Side-chain changes in a minibinder against a Pedobacter aspartic protease

The starting design was a helical minibinder of 78 residues that found no well-defined position on its target, a clan AA aspartic protease from Pedobacter. All structures and effects described here are predictions of a structural model, plausible but untested by experiment.

Target sequence: MRTSAALKLLNLDDGFHLLVEVFVLGRKHFAVLDTGASRTVFDRTFIAAHLSPATDHEELSATTLFSTAATASATVPLLGIGRLKVTDLPVIVLDLQTVTDTYSQFGFPAIVAVIGGDILTRYRAVINYPKLRLFLETAPSAAGPNG

Starting binder sequence: SLPEEESTIYSIPILLLDAATAAPRKLLGDSEEAREFARKAEAARRSMADAGGKMTVEEFDRLTRKVKEDFEEAVRRN

The predicted pose of the binder on its target:
Amino acid sequence: MRTSAALKLLNLDDGFHLLVEVFVLGRKHFAVLDTGASRTVFDRTFIAAHLSPATDHEELSATTLFSTAATASATVPLLGIGRLKVTDLPVIVLDLQTVTDTYSQFGFPAIVAVIGGDILTRYRAVINYPKLRLFLETAPSAAGPNG
Amino acid sequence: SLPEEESTIYSIPILLLDAATAAPRKLLGDSEEAREFARKAEAARRSMADAGGKMTVEEFDRLTRKVKEDFEEAVRRN
């Protein structure tokens, strides 16, 4: 019922960020944890390259010839953190390139996402700084059948 | 395009601004370019805080693009 993932503490000289490995459609990527973010965010360039609206992604595909560039939200089919699998995750799409550019100046890996309070609350996250681990429950915090 | 996203992302700008400030300091030290970039970032952060943390996705995208452009320019000028 519980999984964990290692965190890397990134020293930016003026502050610290927490990096976690994630899997998007089975491929390994990195994300930053941000307890101050209410929603999980994915990088626009990453979304466009990996989750572009397949023809017929939605019924409005016929009018996508220009609304695709204006997409402010998307659905990520599968996000993995440790053993947690989140299907059909609604996310906000923003340009995160500035964060990735900063990270490259410090020798840190690129990121594709910022993991926000929607995931952290839903899966009862515990951020353990001494152990540098993120703990998540693999079942969402709500709604099971009441027994 | 859903209206429910417009006010749920205000805390993301803070992370972006922190990152934007750190990179010029790392790369440029205490250069004038780094200090000017930090001032722009602080002004944006303060404006967002004064608005109660409300920023639309479009406003955040414009901020992000501006910050990225300013960062690239600062690196180029060094």

Each design was made by mutating the best binder so far, called the template, and was compared with it.

Design 1 combined K26R in the binder's first helix with F60L and V67A in its third. With the template's position unsettled, the old residues had no contacts that could be assigned. The mutations were predicted to impair binding. Keeping the positive charge while shrinking two hydrophobic side chains left the binder unplaced, so no contact explained the loss.

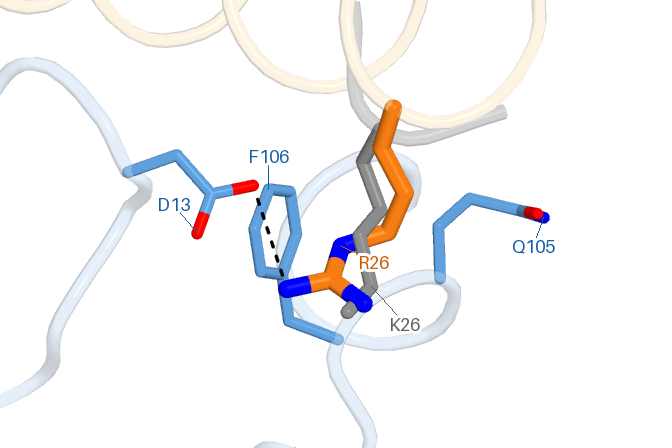
K26R near target Asp13, Gln105 and Phe106, with the old side chain in gray, the new one in orange and the target's residues in blue. Dashes in these pictures mark polar contacts in a single prediction; the text goes by what most predictions agree on, which may be fewer bonds.

Design 2 put a flexible methionine in the first helix (L16M) and a polar threonine in the third (V67T), replacing residues with no known partners. Predicted affinity decreased. Again no definite complex emerged from which to read a cause.

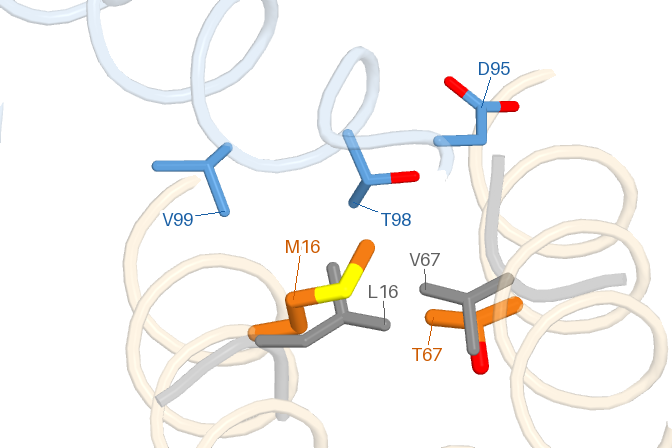
L16M and V67T, with target Asp95, Thr98 and Val99.

In design 3, A19M enlarged one side chain of the first helix and K26H exchanged another for a mostly neutral ring. Neither old residue had an established contact. The pair was expected to reduce affinity. The binder's placement stayed uncertain, and the starting sequence remained the template.

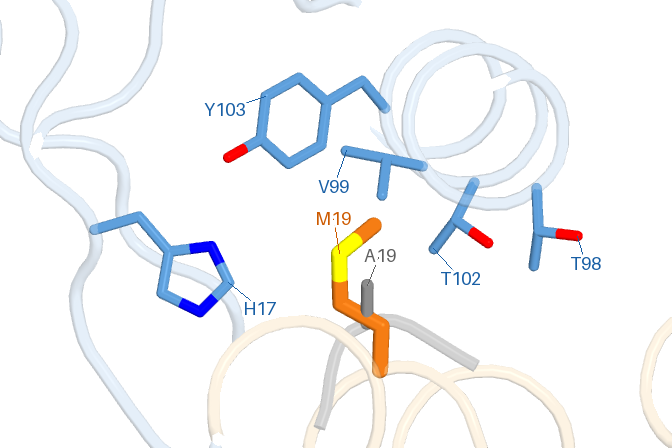
A19M among target His17, Val99, Thr102 and Tyr103.

Design 4 introduced a positive charge into the first helix with L15K and a hydroxyl into the third with F71Y, again at positions without defined partners. These mutations were predicted to improve binding, and the binder now took up a definite position. Its Lys15 lay against target His17 and Asp34, forming a salt bridge with the aspartate, while its Tyr71 made no consistent contact. The charge pair probably helped to locate the helix, although the mutations were not tested apart. This design became the template.

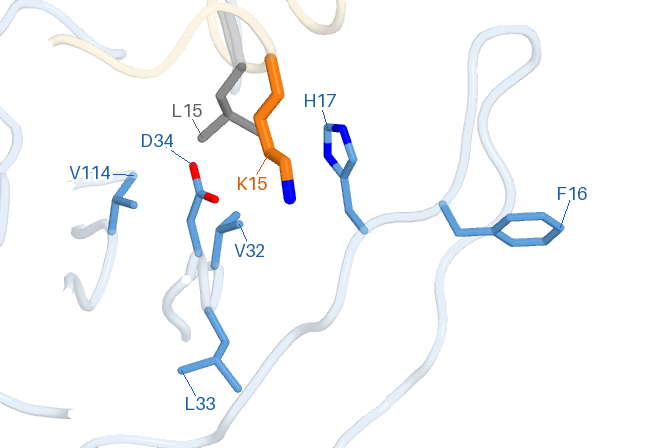
L15K beside target His17, Val32 and Asp34.

Design 5 carried E5L, K15E and L16M, all in the first helix. In the template, Glu5 hydrogen-bonded to target Ser73, Lys15 paired with target Asp34, and Leu16 rested on target Leu96, Val99 and Val114. Predicted affinity decreased sharply, and the binder lost its defined position. A glutamate facing Asp34 would turn attraction into repulsion, a likely cause, though the other mutations may have contributed.

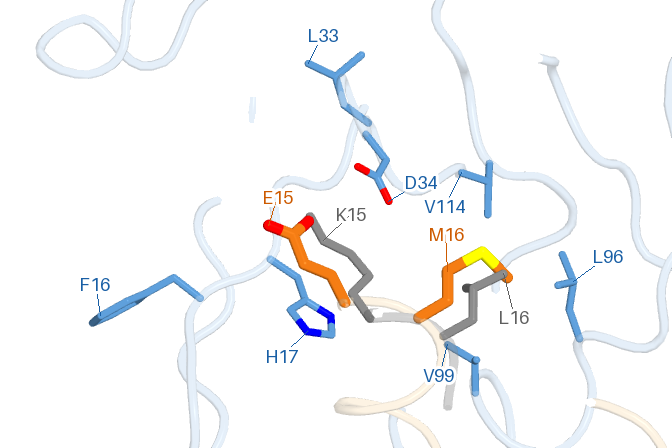
L16M and K15E, with target His17, Asp34, Leu96, Val99 and Val114.

Design 6 moved the lysine about one helical turn through I12K and K15N. Binder Ile12 had been in contact with target Leu94, and Lys15 with target His17 and Asp34. The change was expected to reduce affinity greatly. No reliable arrangement remained, perhaps because asparagine cannot form a salt bridge and the new lysine brought a charge to a hydrophobic surface.

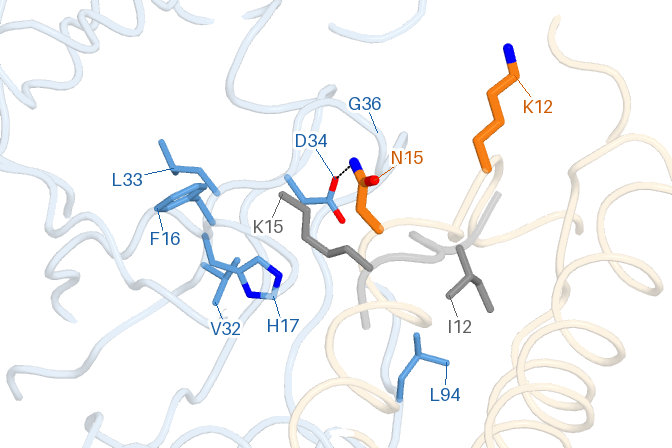
K15N and I12K, with target His17, Asp34 and Leu94.

Design 7 joined A20Y in the first helix to V57M and F60M in the third. Binder Ala20 had touched target Thr98 and made a backbone hydrogen bond to Thr102. Binder Val57 and Phe60 both met target Leu94, with the valine also reaching Ala72. The combination was predicted to impair binding severely, and the binder could no longer be placed with confidence. Tyrosine may have been too bulky for the alanine's space, or the methionines may have fitted less well around Leu94.

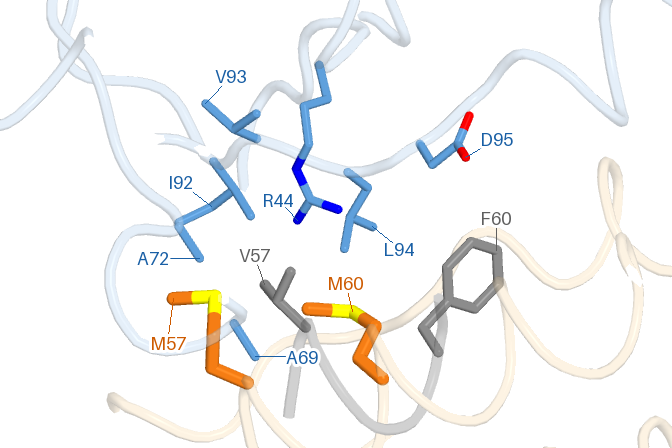
V57M and F60M near target Ala72 and Leu94.

In design 8, I12T and F60K replaced two hydrophobic binder residues that approached target Leu94 from different helices. A large decrease in predicted affinity followed, along with the loss of a settled complex. A smaller polar residue and a charged one were presumably poor cover for the leucine. Design 4 remained the template.

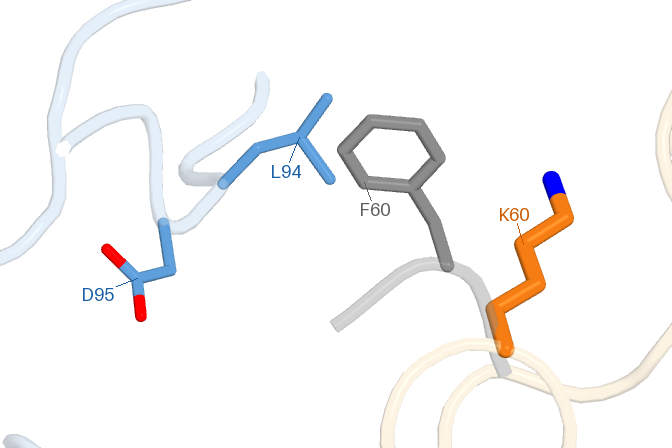
F60K laid onto the template's pose, near target Leu94 and Asp95.

Design 9 brought together P13L and D18E in the first helix and R46Q in the second. Binder Pro13 had rested against target Asp34 and Ala37, whereas Asp18 and Arg46 had no lasting partners. The mutations were expected to enhance affinity greatly. The binder shifted, and its Glu18 hydrogen-bonded to target His17, while Leu13 and Gln46 made no regular contact. Binder Glu4 now met target Ser38, and binder Glu5 lay on target Ile92 and formed a salt bridge with Arg39. Binder Glu6, Tyr10 and Leu16 gave up contacts with target Ala70, Ile92 and Val114, respectively.

Removing proline, which interrupts helical hydrogen bonding, may have let the helix seat differently, and glutamate reaches farther than aspartate. No mutation could be credited alone, and all three passed into the new template.

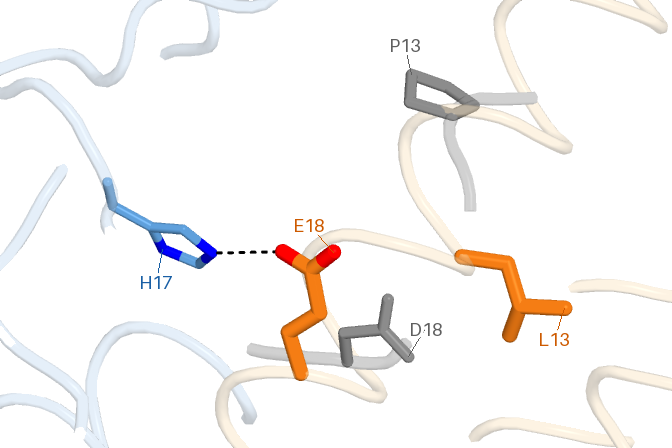
P13L and D18E with target His17, the old binder laid onto the new pose.

Design 10 contained A41L in the second helix, where the alanine had no persistent contact, and T64S and K68R in the third, where both old residues only grazed target Thr98. Predicted affinity decreased. Yet binder Ser64 formed backbone and side-chain hydrogen bonds with Thr98, and binder Arg68 made a salt bridge with target Asp101. These gains did not explain the result, although exposed polar contacts often do little more than replace interactions with water.

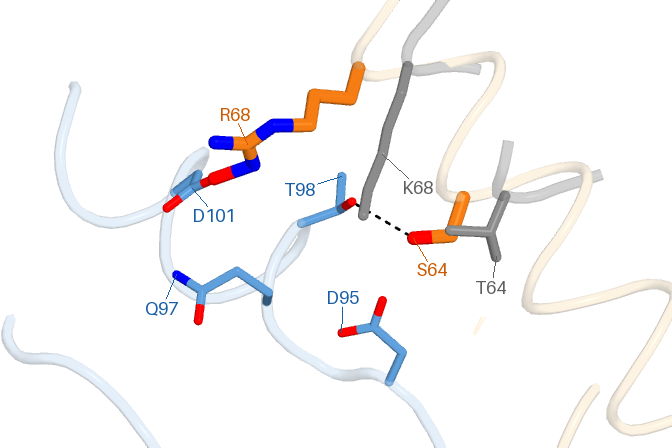
K68R and T64S, with target Thr98 and Asp101.

Design 11 paired M48L with T64A. Binder Met48, in the second helix, had no stable contact with the target, and Thr64 merely brushed target Thr98. The pair was predicted to impair binding strongly, leaving the binder without a clear position. So little lost contact could hardly account for this; altered packing among the binder's own helices was one possibility.

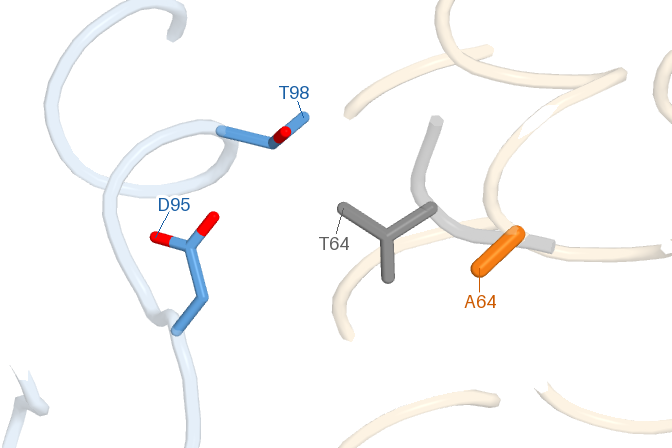
T64A laid onto the template's pose, near target Asp95 and Thr98.

Design 12 restored the original leucine with K15L and added F60M. Binder Lys15 had lain against target His17, Val32 and Asp34, and Phe60 against target Leu94. Predicted affinity fell steeply. Leu15 still touched His17 and Val32 but not Asp34, and Met60 held no steady contact. Binder Val57 lost target Leu94 and binder Asp61 lost its salt bridge with target Arg44, though binder Ser11 gained a hydrogen bond to the backbone of target Ala37. Both helices seemed to have lost an anchor, so neither mutation could be blamed alone.

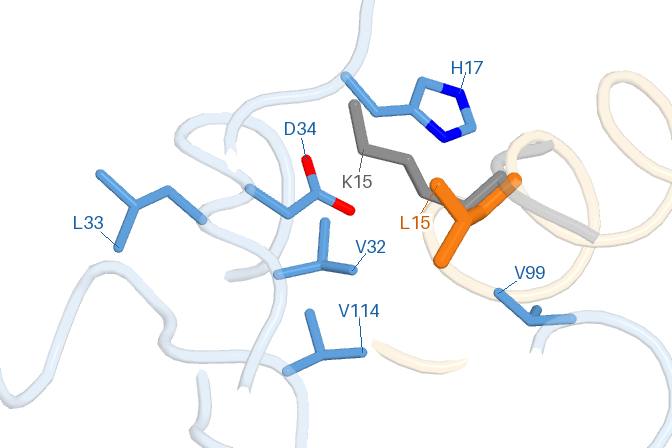
K15L beside target His17, Val32 and Asp34.

Design 13 carried only K68R, at the third-helix lysine that lightly touched target Thr98. The mutation was expected to reduce affinity. Arg68 found no consistent partner, and the contacts offered little explanation, but the result suggested that arginine had also contributed to the decline in design 10.

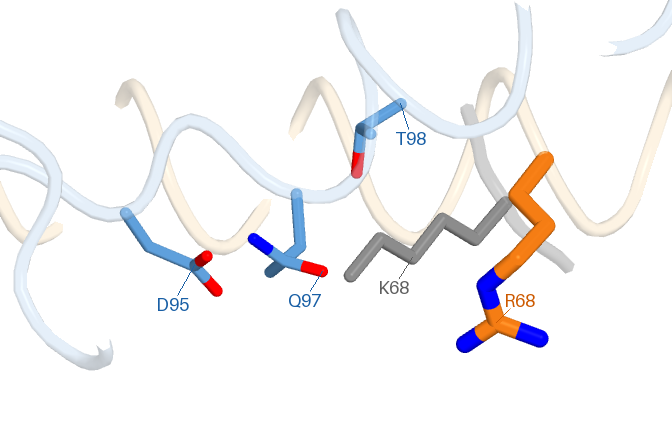
K68R near target Asp95, Gln97 and Thr98.

Design 14 combined T64S, K68R and Y71F along the third helix. Binder Thr64 and Lys68 had skimmed target Thr98, and Tyr71 had no regular partner. Together they were predicted to impair binding. Ser64 hydrogen-bonded to Thr98 and the backbone of target Asp95, Arg68 leaned on Thr98, Phe71 met target Gln105, and binder Asp61 engaged Asp95. However, binder Glu72 came close to the like-charged target Asp101. That repulsion, or the cost of the arginine, may have outweighed the added contacts.

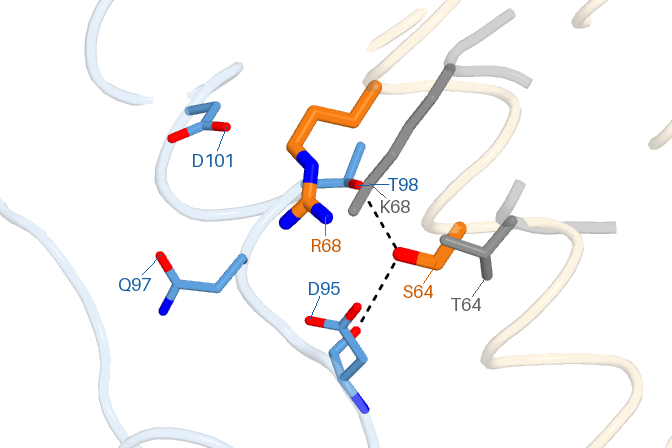
K68R and T64S, with target Asp95, Thr98 and Asp101.

In design 15, E5M replaced the first-helix glutamate that paired with target Arg39 and rested on Ile92. Predicted affinity decreased greatly. Met5 kept neither interaction, although methionine is chemically suited to isoleucine. The charge pair was therefore probably what held this end of the helix against the target.

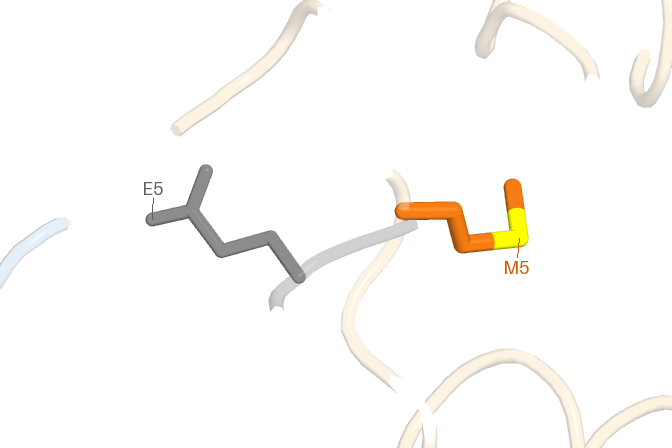
E5M with the old binder laid onto the new pose and no target residue close enough to be drawn.

Design 16 changed neighbors in the third helix with V57M and E58R. The valine had been in contact with target Leu94, and the glutamate only just reached target Ala70. The mutations were expected to reduce affinity markedly. Met57 kept Leu94 and added target Ala72, while Arg58 had no lasting partner. The contacts left the loss unexplained, and either the longer, more flexible methionine or the charge reversal could have been responsible.

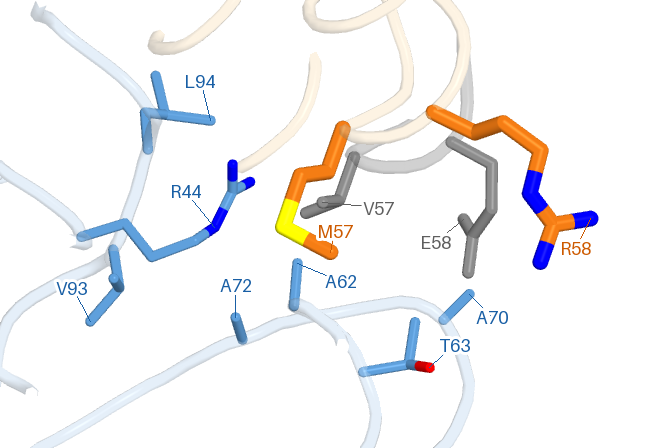
V57M and E58R near target Arg44, Ala70, Ala72 and Leu94.

Design 17 made the single mutation P24M in the first helix, where the proline had no sustained contact with the target. Predicted affinity increased greatly. Met24 did not engage the target either, but neighboring Ala23 now met target Gln105, while binder Ala19 left target Thr102. The benefit was probably indirect, with a more regular helix presenting its other side chains better. The mutation was kept.

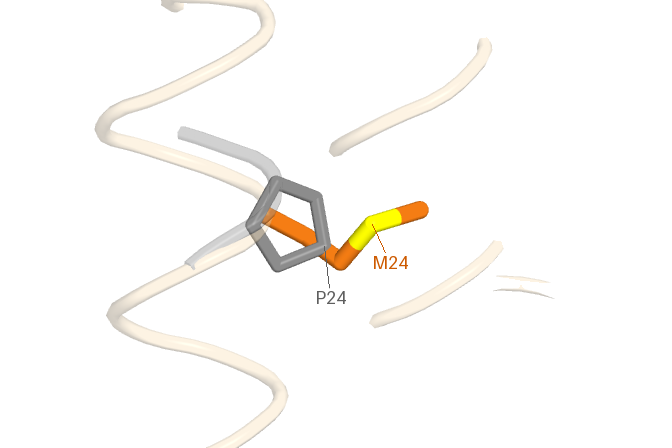
P24M, with no target residue close enough to be drawn.

Design 17 was the best overall. It carried P13L, L15K, D18E, P24M, R46Q and F71Y, had a confidently modelled interface, and was predicted to bind far better than the starting design.

Final binder sequence: SLPEEESTIYSILIKLLEAATAAMRKLLGDSEEAREFARKAEAARQSMADAGGKMTVEEFDRLTRKVKEDYEEAVRRN

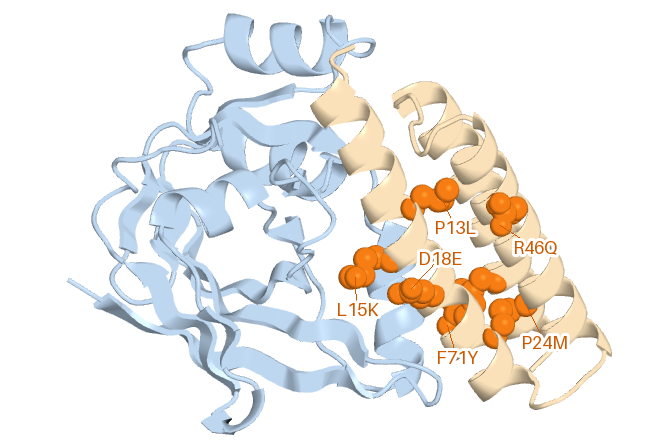
The whole final complex, with the target in pale blue, the binder in pale orange and the side chains that differ from the start as orange spheres.

Against this target, the predictions favored a long first helix whose charges complemented the surface: Glu5 for target Arg39 and Lys15 for target Asp34. Binder Glu18 added a hydrogen bond to target His17. Binder Thr8 and Ser11 bonded to the target loop running from Asp34 to Arg39, and binder Arg25 paired with target Asp14, though these three positions were never varied. Target Leu94 called for hydrophobic cover, supplied by binder Ile9, Ile12, Val57 and Phe60. Farther along, binder Leu16, the small Ala19, Ala22 and Ala23, and Lys26 fitted against the target's helical residues from Thr98 to Phe106. From the third helix, Tyr71 joined them at target Thr102 and Gln105, and Asp61 paired with target Arg44.

The predictions disfavored designs that removed the charge at binder position 5 or 15, put polar residues or methionines around target Leu94, or placed arginine at position 68, and extra polar contacts near target Thr98 brought no net gain. They favored a first helix without proline at positions 13 and 24, even though neither replacement made a steady contact with the target.